Side-chain chemistry of a minibinder for nuclear transport factor 2

How do you cover a greasy patch of protein when charged groups lie all around it? That was the problem posed by this site on nuclear transport factor 2 from Aspergillaceae. Its strands carried aromatic and aliphatic side chains, while the adjoining loops carried carboxylates and lysines. Burying hydrocarbon generally pays, but burying a charge without a partner is costly, and a binder has to manage both at once.

Here is the target: MDFQAISQAFVQHYFRTFDNADARSNLASLYRPESMLVWEGNQQQGAQNIMSALTKPELKAVKTMVSSTDATPATSGGVLVVVTGSLAIDNEFDKPLSFSATFLLQPIPGQPGGFFIYSQIFRLVL

And here is the starting design, a helical minibinder of 64 residues: MTPFDELDELARRGASPEIIRRVRRYFRRRASDALKDQFKSLYMILVAYWPGVTPEFLARVRAQ

The predicted pose of the binder on its target:
Amino acid sequence: MDFQAISQAFVQHYFRTFDNADARSNLASLYRPESMLVWEGNQQQGAQNIMSALTKPELKAVKTMVSSTDATPATSGGVLVVVTGSLAIDNEFDKPLSFSATFLLQPIPGQPGGFFIYSQIFRLVL
Amino acid sequence: MTPFDELDELARRGASPEIIRRVRRYFRRRASDALKDQFKSLYMILVAYWPGVTPEFLARVRAQ
Repeated sequence: MDFQAISQAFVQHYFRTFDNADARSNLASLYRPESMLVWEGNQQQGAQNIMSALTKPELKAVKTMVSSTDATPATSGGVLVVVTGSLAIDNEFDKPLSFSATFLLQPIPGQPGGFFIYSQIFRLVL
Repeated sequence: MTPFDELDELARRGASPEIIRRVRRYFRRRASDALKDQFKSLYMILVAYWPGVTPEFLARVRAQ
């Protein structure tokens, strides 16, 4: 397993899609009913709840810049991914906020090479 | 009005003491920033700190 290549491709896809508000809903396919997002300590269980949170109007103008990506193998063929970066509203990166995002990716049953987000944690670094 | 006044109001509305403490610490370190820039940072923090903030409160902060 090439967990570094998997994580780099995943992170690039995730944040590029997130940063395009018109395409952000396409992230839904990365989540499953067992997926959980913890966003600043608030839990969202399942693809529907997670996507409702990510597509709320208040987040529409948020853009991100990834600074670093780290990954390790995890159990059951999974990949643990940790990202640090910054975010801003309307591409105003003069005074961005730092963030940390963690993803646990798991293989999709019956889809070799496919991964889904089993768990995700997002925190501002203030 | 300062960001600390808005944080006091969020605390009165029941926001987590831990989150309020984290955000107060952030603004203490940035007290030299122009007030307008401090409110921009507060708005971004509140947008990311999603369930503890109503749309009405976000609009109030954005108007600063």

All structures and binding outcomes here were computed, with no experimental measurement behind them. Each mutant was built on, and compared with, the best design so far, which I will call the reference. Substitutions always refer to the binder.

The first mutant combined D33W, D37E and A48I, and its predicted engagement of the target intensified. In binder helix 3, I48 kept alanine's backbone hydrogen bond to target W39 and its contact with L124, and added packing against W39 and L87. The larger side chain plausibly filled this hydrophobic patch better. In the preceding binder loop, W33 traded aspartate's salt bridge with target K95 for packing against that lysine, which binder position 37 touched before and after. No substitution could take sole credit, and all three passed into the new reference.

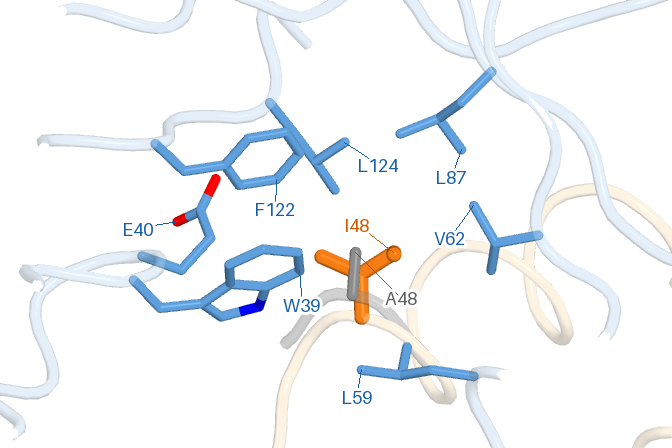
A48I near target W39, L87 and L124, with the old side chain gray, the new one orange and target residues blue. Each close-up shows one of several predicted models, with close polar atoms joined by dashes; the discussion ignores those that don't recur across predictions.

The V47A, I48W, Y49F mutant was predicted to associate far less readily than the reference. In helix 3, V47 had rested on target E58 and I89, and Y49 had hydrogen-bonded to target E40. No reliable complex emerged, so I can only infer that lost packing, a missing hydroxyl or an oversized ring at position 48 was responsible.

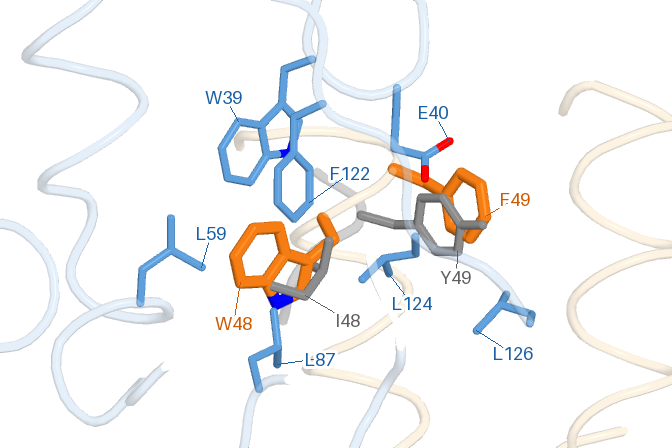
I48W and Y49F among target W39, E40, L87 and L124.

Relative to the reference, W33D with W50G was expected to bind far worse. Both tryptophans sat in binder loops, W33 against target K95 and W50 against target W39, N42, A53 and K56. The mutant could not be placed with confidence, perhaps because it had lost a broad ring at each end of helix 3.

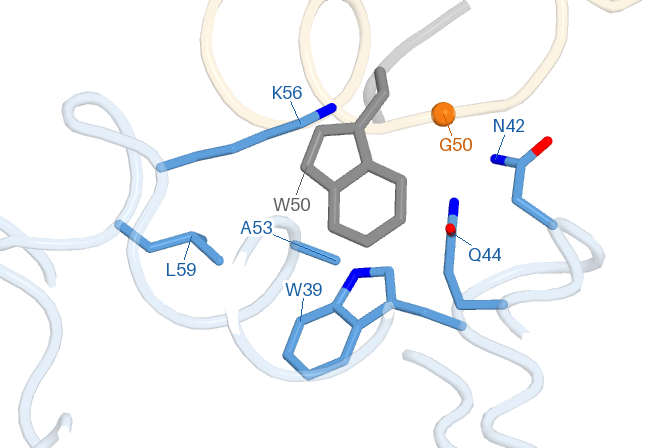
W50G beside target W39, N42, A53 and K56.

With S41D and Y49P, predicted engagement waned sharply. S41 had only grazed target K95, whereas Y49 had lain against target E40, L124 and L126. The new arrangement was uncertain, but proline lacks both the ring and a backbone amide hydrogen, so it may have disturbed the end of helix 3 as well.

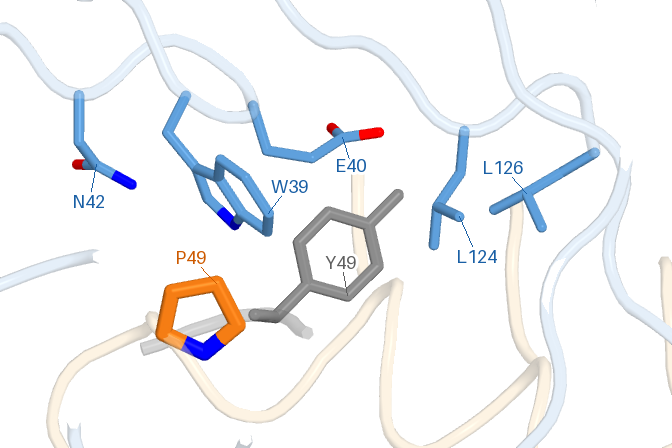
Y49P overlaid on the reference pose, near target E40, L124 and L126.

Next came Y26M with W33Q, computed to associate much less readily than the reference. Y26, in helix 2, had packed against target L126, and W33 against target K95. No dependable pose was found. Flexible chains may have been poor replacements for these flat, rigid rings.

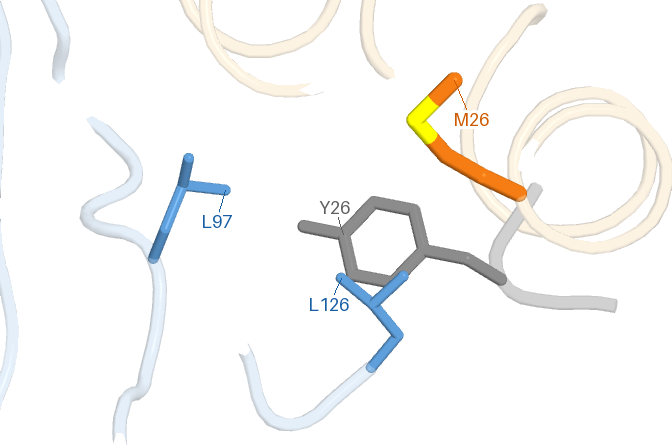
Y26M alongside target L97 and L126.

The R25V, W33Y, W50F mutant was predicted to bind far worse than the reference. Y33 still lay against target K95, and position 25 in helix 2 had little contact to lose, but F50 held none of tryptophan's contacts steadily. Binder R22 and I45 also stopped packing against target L126, although binder V47 and L58 reached target L59 and E58, respectively. Simply keeping the loop residues aromatic was apparently not enough.

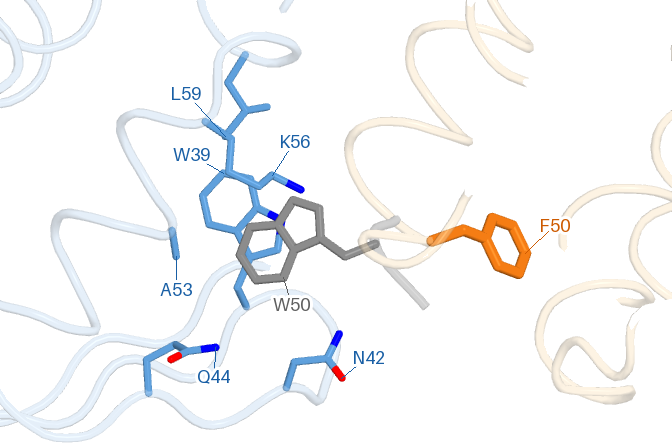
W50F with target W39, N42, A53 and K56.

Modelled engagement fell steeply with W33E, M44K and I48L. M44, in helix 3, had nestled against target A88, I89 and L97, where a lysine would bring charge into nonpolar surroundings. That is a plausible penalty, but the bound geometry was unresolved, and the ring at 33 and the branching at 48 had changed too.

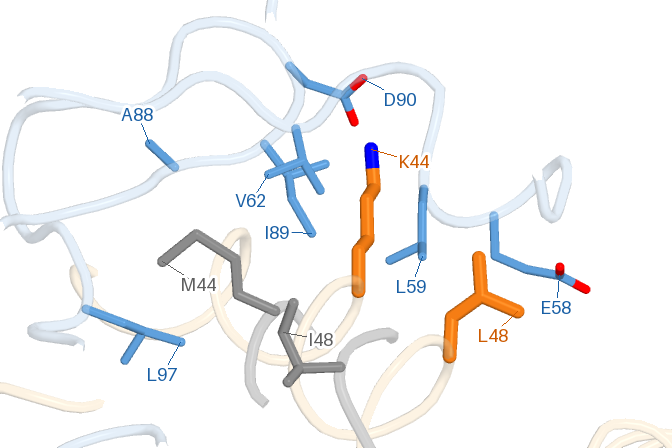
I48L and M44K superposed on the reference pose, near target L59, A88, I89 and L97.

A mutant carrying R22M, Y49R and W50I was expected to associate far less readily. From helix 2, R22 had formed a salt bridge with target E40 and a hydrogen bond to the backbone of target L124. Methionine's side chain could supply neither, and two aromatic rings disappeared along with the arginine. No convincing complex remained to separate these effects.

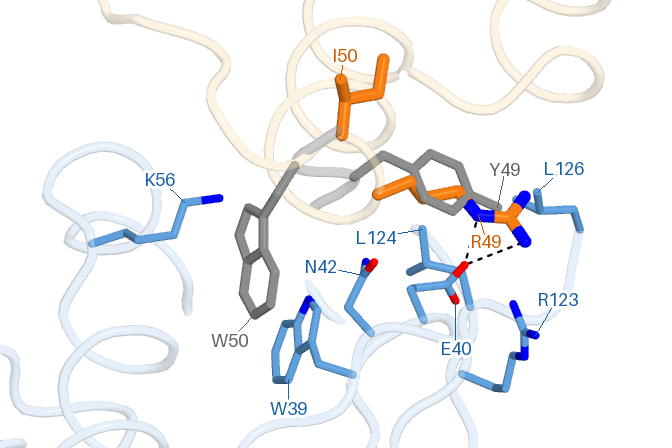
Y49R and W50I near target W39, E40, N42 and L124.

Compared with the reference, K40L with W50K was predicted to bind much more weakly. K40, in helix 3, had paired with target E92, which leucine cannot do, and lysine at 50 offered little of tryptophan's flat surface. Either loss could have mattered, as the mutant's placement was unreliable.

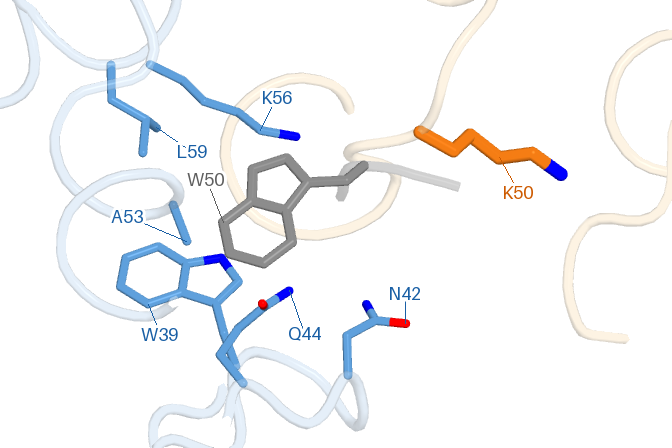
W50K laid onto the reference pose, beside target W39, N42 and K56.

Predicted engagement also dropped greatly for Y26F with W33E. Phenylalanine retained the ring that had met target L126, and glutamate might in principle have paired with target K95, yet no trustworthy pose appeared. I suspect the loss of tryptophan, the more drastic change, though I cannot exclude the tyrosine hydroxyl.

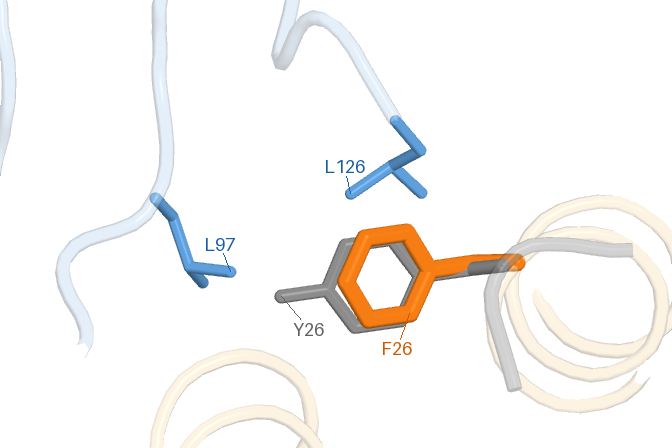
Y26F next to target L97 and L126.

The S41R, V47A mutant was computed to associate far less readily than the reference. Where serine had hardly reached the target, R41 hydrogen-bonded to the backbone of target K95 and packed against K95 and L97. Binder L58 also gained target E58. A47, however, gave up valine's packing against target E58 and I89 and merely brushed the surface. That loss may have outweighed the gains, though the contacts alone did not explain so large a decline.

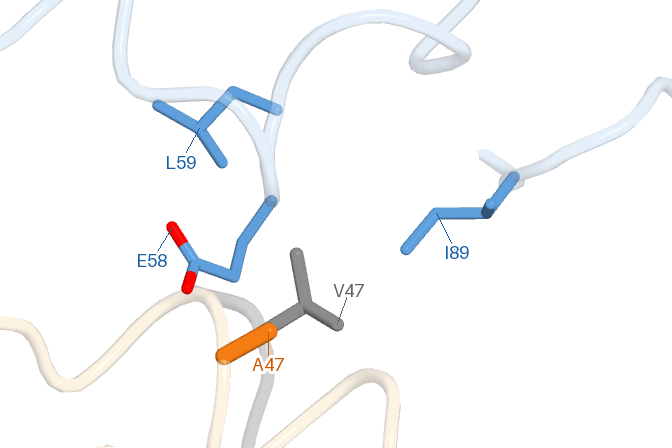
V47A facing target E58, L59 and I89.

Relative to the reference, the W33Y, K40Y, I45E mutant was expected to bind far worse. I45, in helix 3, had lain against target L97 and L126, and leucines offer a carboxylate nothing in return for shedding its water. K40Y also removed the charge that had paired with target E92. Without a credible pose, both explanations remained inferences.

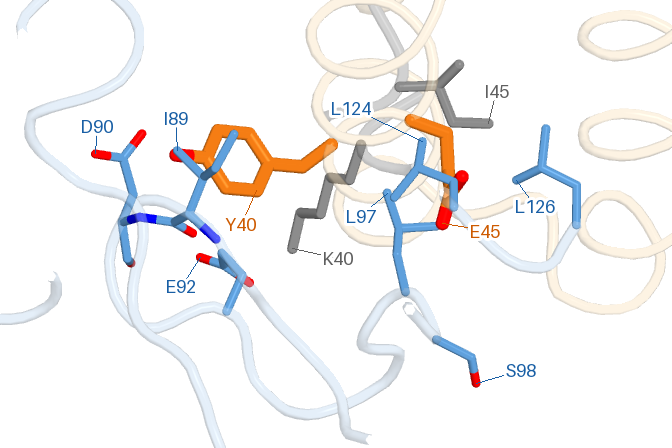
I45E and K40Y overlaid on the reference pose, near target E92, L97 and L126.

With M44Q and I48M, predicted engagement persisted essentially unchanged. Q44 lost methionine's contact with target A88 but kept I89 and L97, and hydrogen-bonded to the target backbone at I89 and K95. M48 retained isoleucine's contacts and also reached target L59 and F122. A neutral polar group thus seemed tolerable at 44 when it found partners, although opposing effects could have cancelled. The reference stayed as it was.

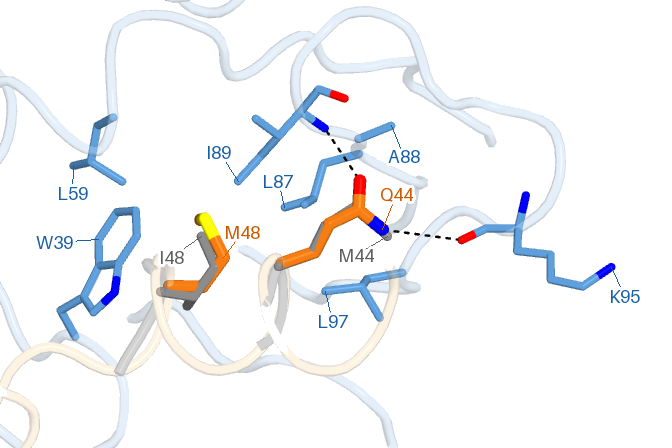
I48M and M44Q among target W39, L59, L87, I89 and K95.

The V47Y, W50Q mutant was predicted to associate much less readily. Tyrosine may have been too bulky for valine's place against target E58 and I89, while glutamine probably could not cover the surface around target W39 as tryptophan had. The modelled complex was too uncertain to tell.

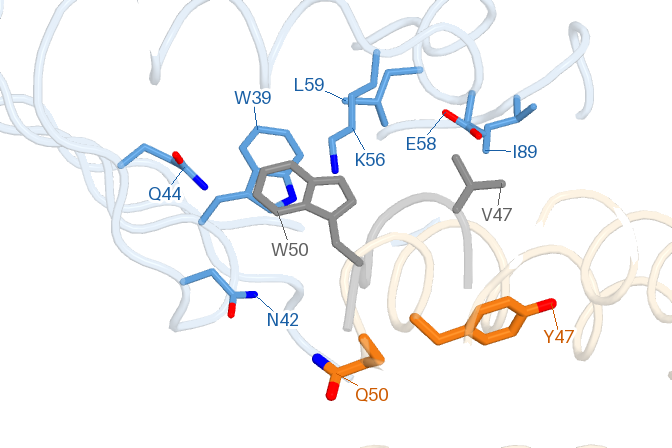
W50Q and V47Y superposed on the reference pose, near target W39, K56, E58 and I89.

Set against the reference, Y26I, I48F and R62K together gave far worse predicted binding. R62, in helix 4, had formed a salt bridge with target D90, and lysine at least preserved the charge. A rigid ring at 48 may have crowded target W39 and L87, or isoleucine at 26 may have missed target L126, but there was no firm pose to inspect.

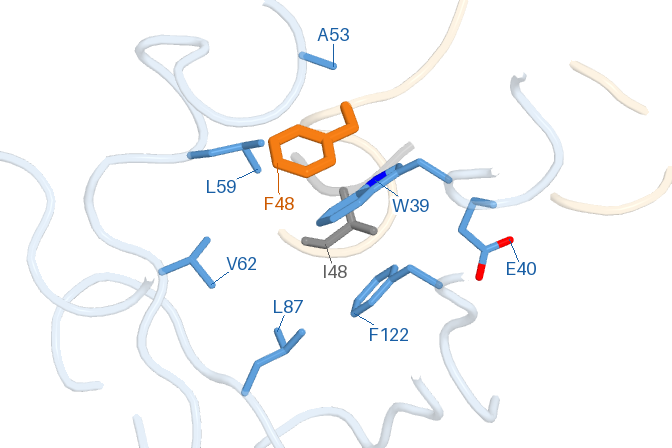
I48F laid onto the reference pose, among target W39, L59, L87 and F122.

Computed engagement waned severely with R22K, E37F and R62Y. Lysine kept the charge at 22, but lacks the branched group with which arginine could address target E40 and the L124 backbone together. Tyrosine could not form a salt bridge with target D90, and phenylalanine replaced an acid beside target K95. The binder's position was left in doubt, and so was each substitution's share.

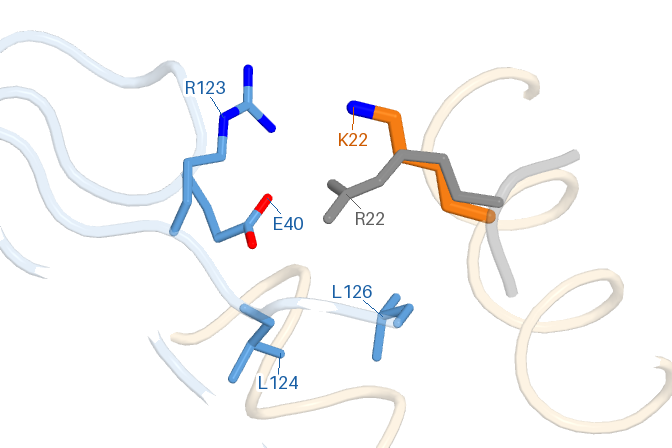
R22K overlaid on the reference pose, beside target E40, R123, L124 and L126.

The E18D, V23A mutant was predicted to associate more readily than the reference. Both positions lay in helix 2. E18 had made no lasting target contact, whereas the shorter D18 formed a salt bridge with target R123, despite approaching the like charge of target E40. Position 23 only skimmed target L126 either way, and binder Y49 lost its packing against target E40. The new ion pair was a plausible source of the gain, though it was not tested alone. Both substitutions entered the reference.

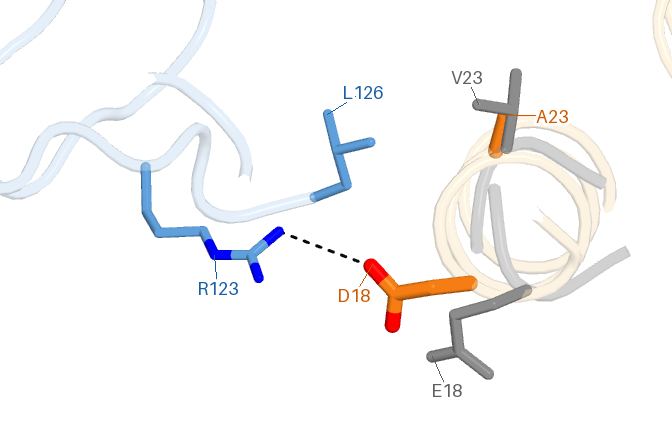
E18D and V23A near target R123 and L126.

Relative to this new reference, R25P with R62E was expected to bind far worse. R25 had no stable target contact, but proline could have disrupted helix 2. Glutamate at 62 would meanwhile turn attraction to target D90 into repulsion. No reliable structure distinguished the two possibilities.

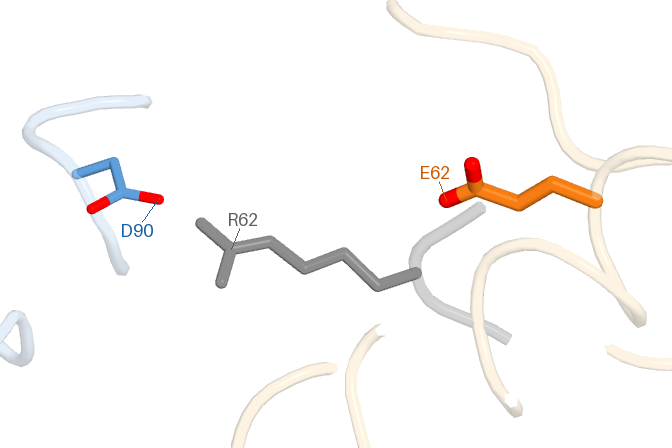
R62E superposed on the reference pose, opposite target D90.

The best design overall therefore carried E18D, V23A, D33W, D37E and A48I. Its predicted binding was far better than that of the start, and its interface was modelled with confidence.

Here is its sequence: MTPFDELDELARRGASPDIIRRARRYFRRRASWALKEQFKSLYMILVIYWPGVTPEFLARVRAQ

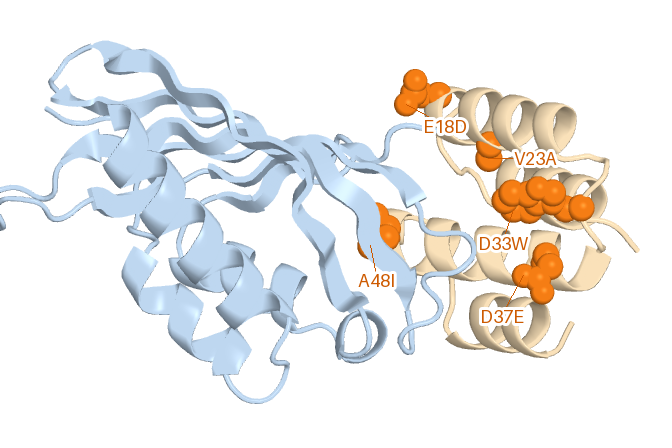
The whole final complex, with the target pale blue, the binder pale orange and side chains that differ from the start as orange spheres.

So what did this target want from a binder? The predictions favored a largely hydrophobic face on helix 3, with M44, I45, V47 and I48 covering target W39, L87, I89, L97, L124 and their neighbors. Isoleucine suited position 48, and methionine was tolerated there alongside glutamine at 44. They also favored keeping tyrosine at 26 and 49 and tryptophan at 33 and 50, although 49 and 50 were not among the final model's main contacts. Around that face they favored complementary charges, with binder D18, R22, K40 and R62 meeting target R123, E40, E92 and D90, respectively.

Because substitutions always came in groups, the warnings are inferences too. The predictions argued against charges at 44 or 45, aromatic rings at 48, a much smaller or larger residue at 47, proline within the helices, and replacing the loop tryptophans or the salt-bridging residues. They favored nonpolar side chains sized to fit the greasy patch, with partners for the charges around it.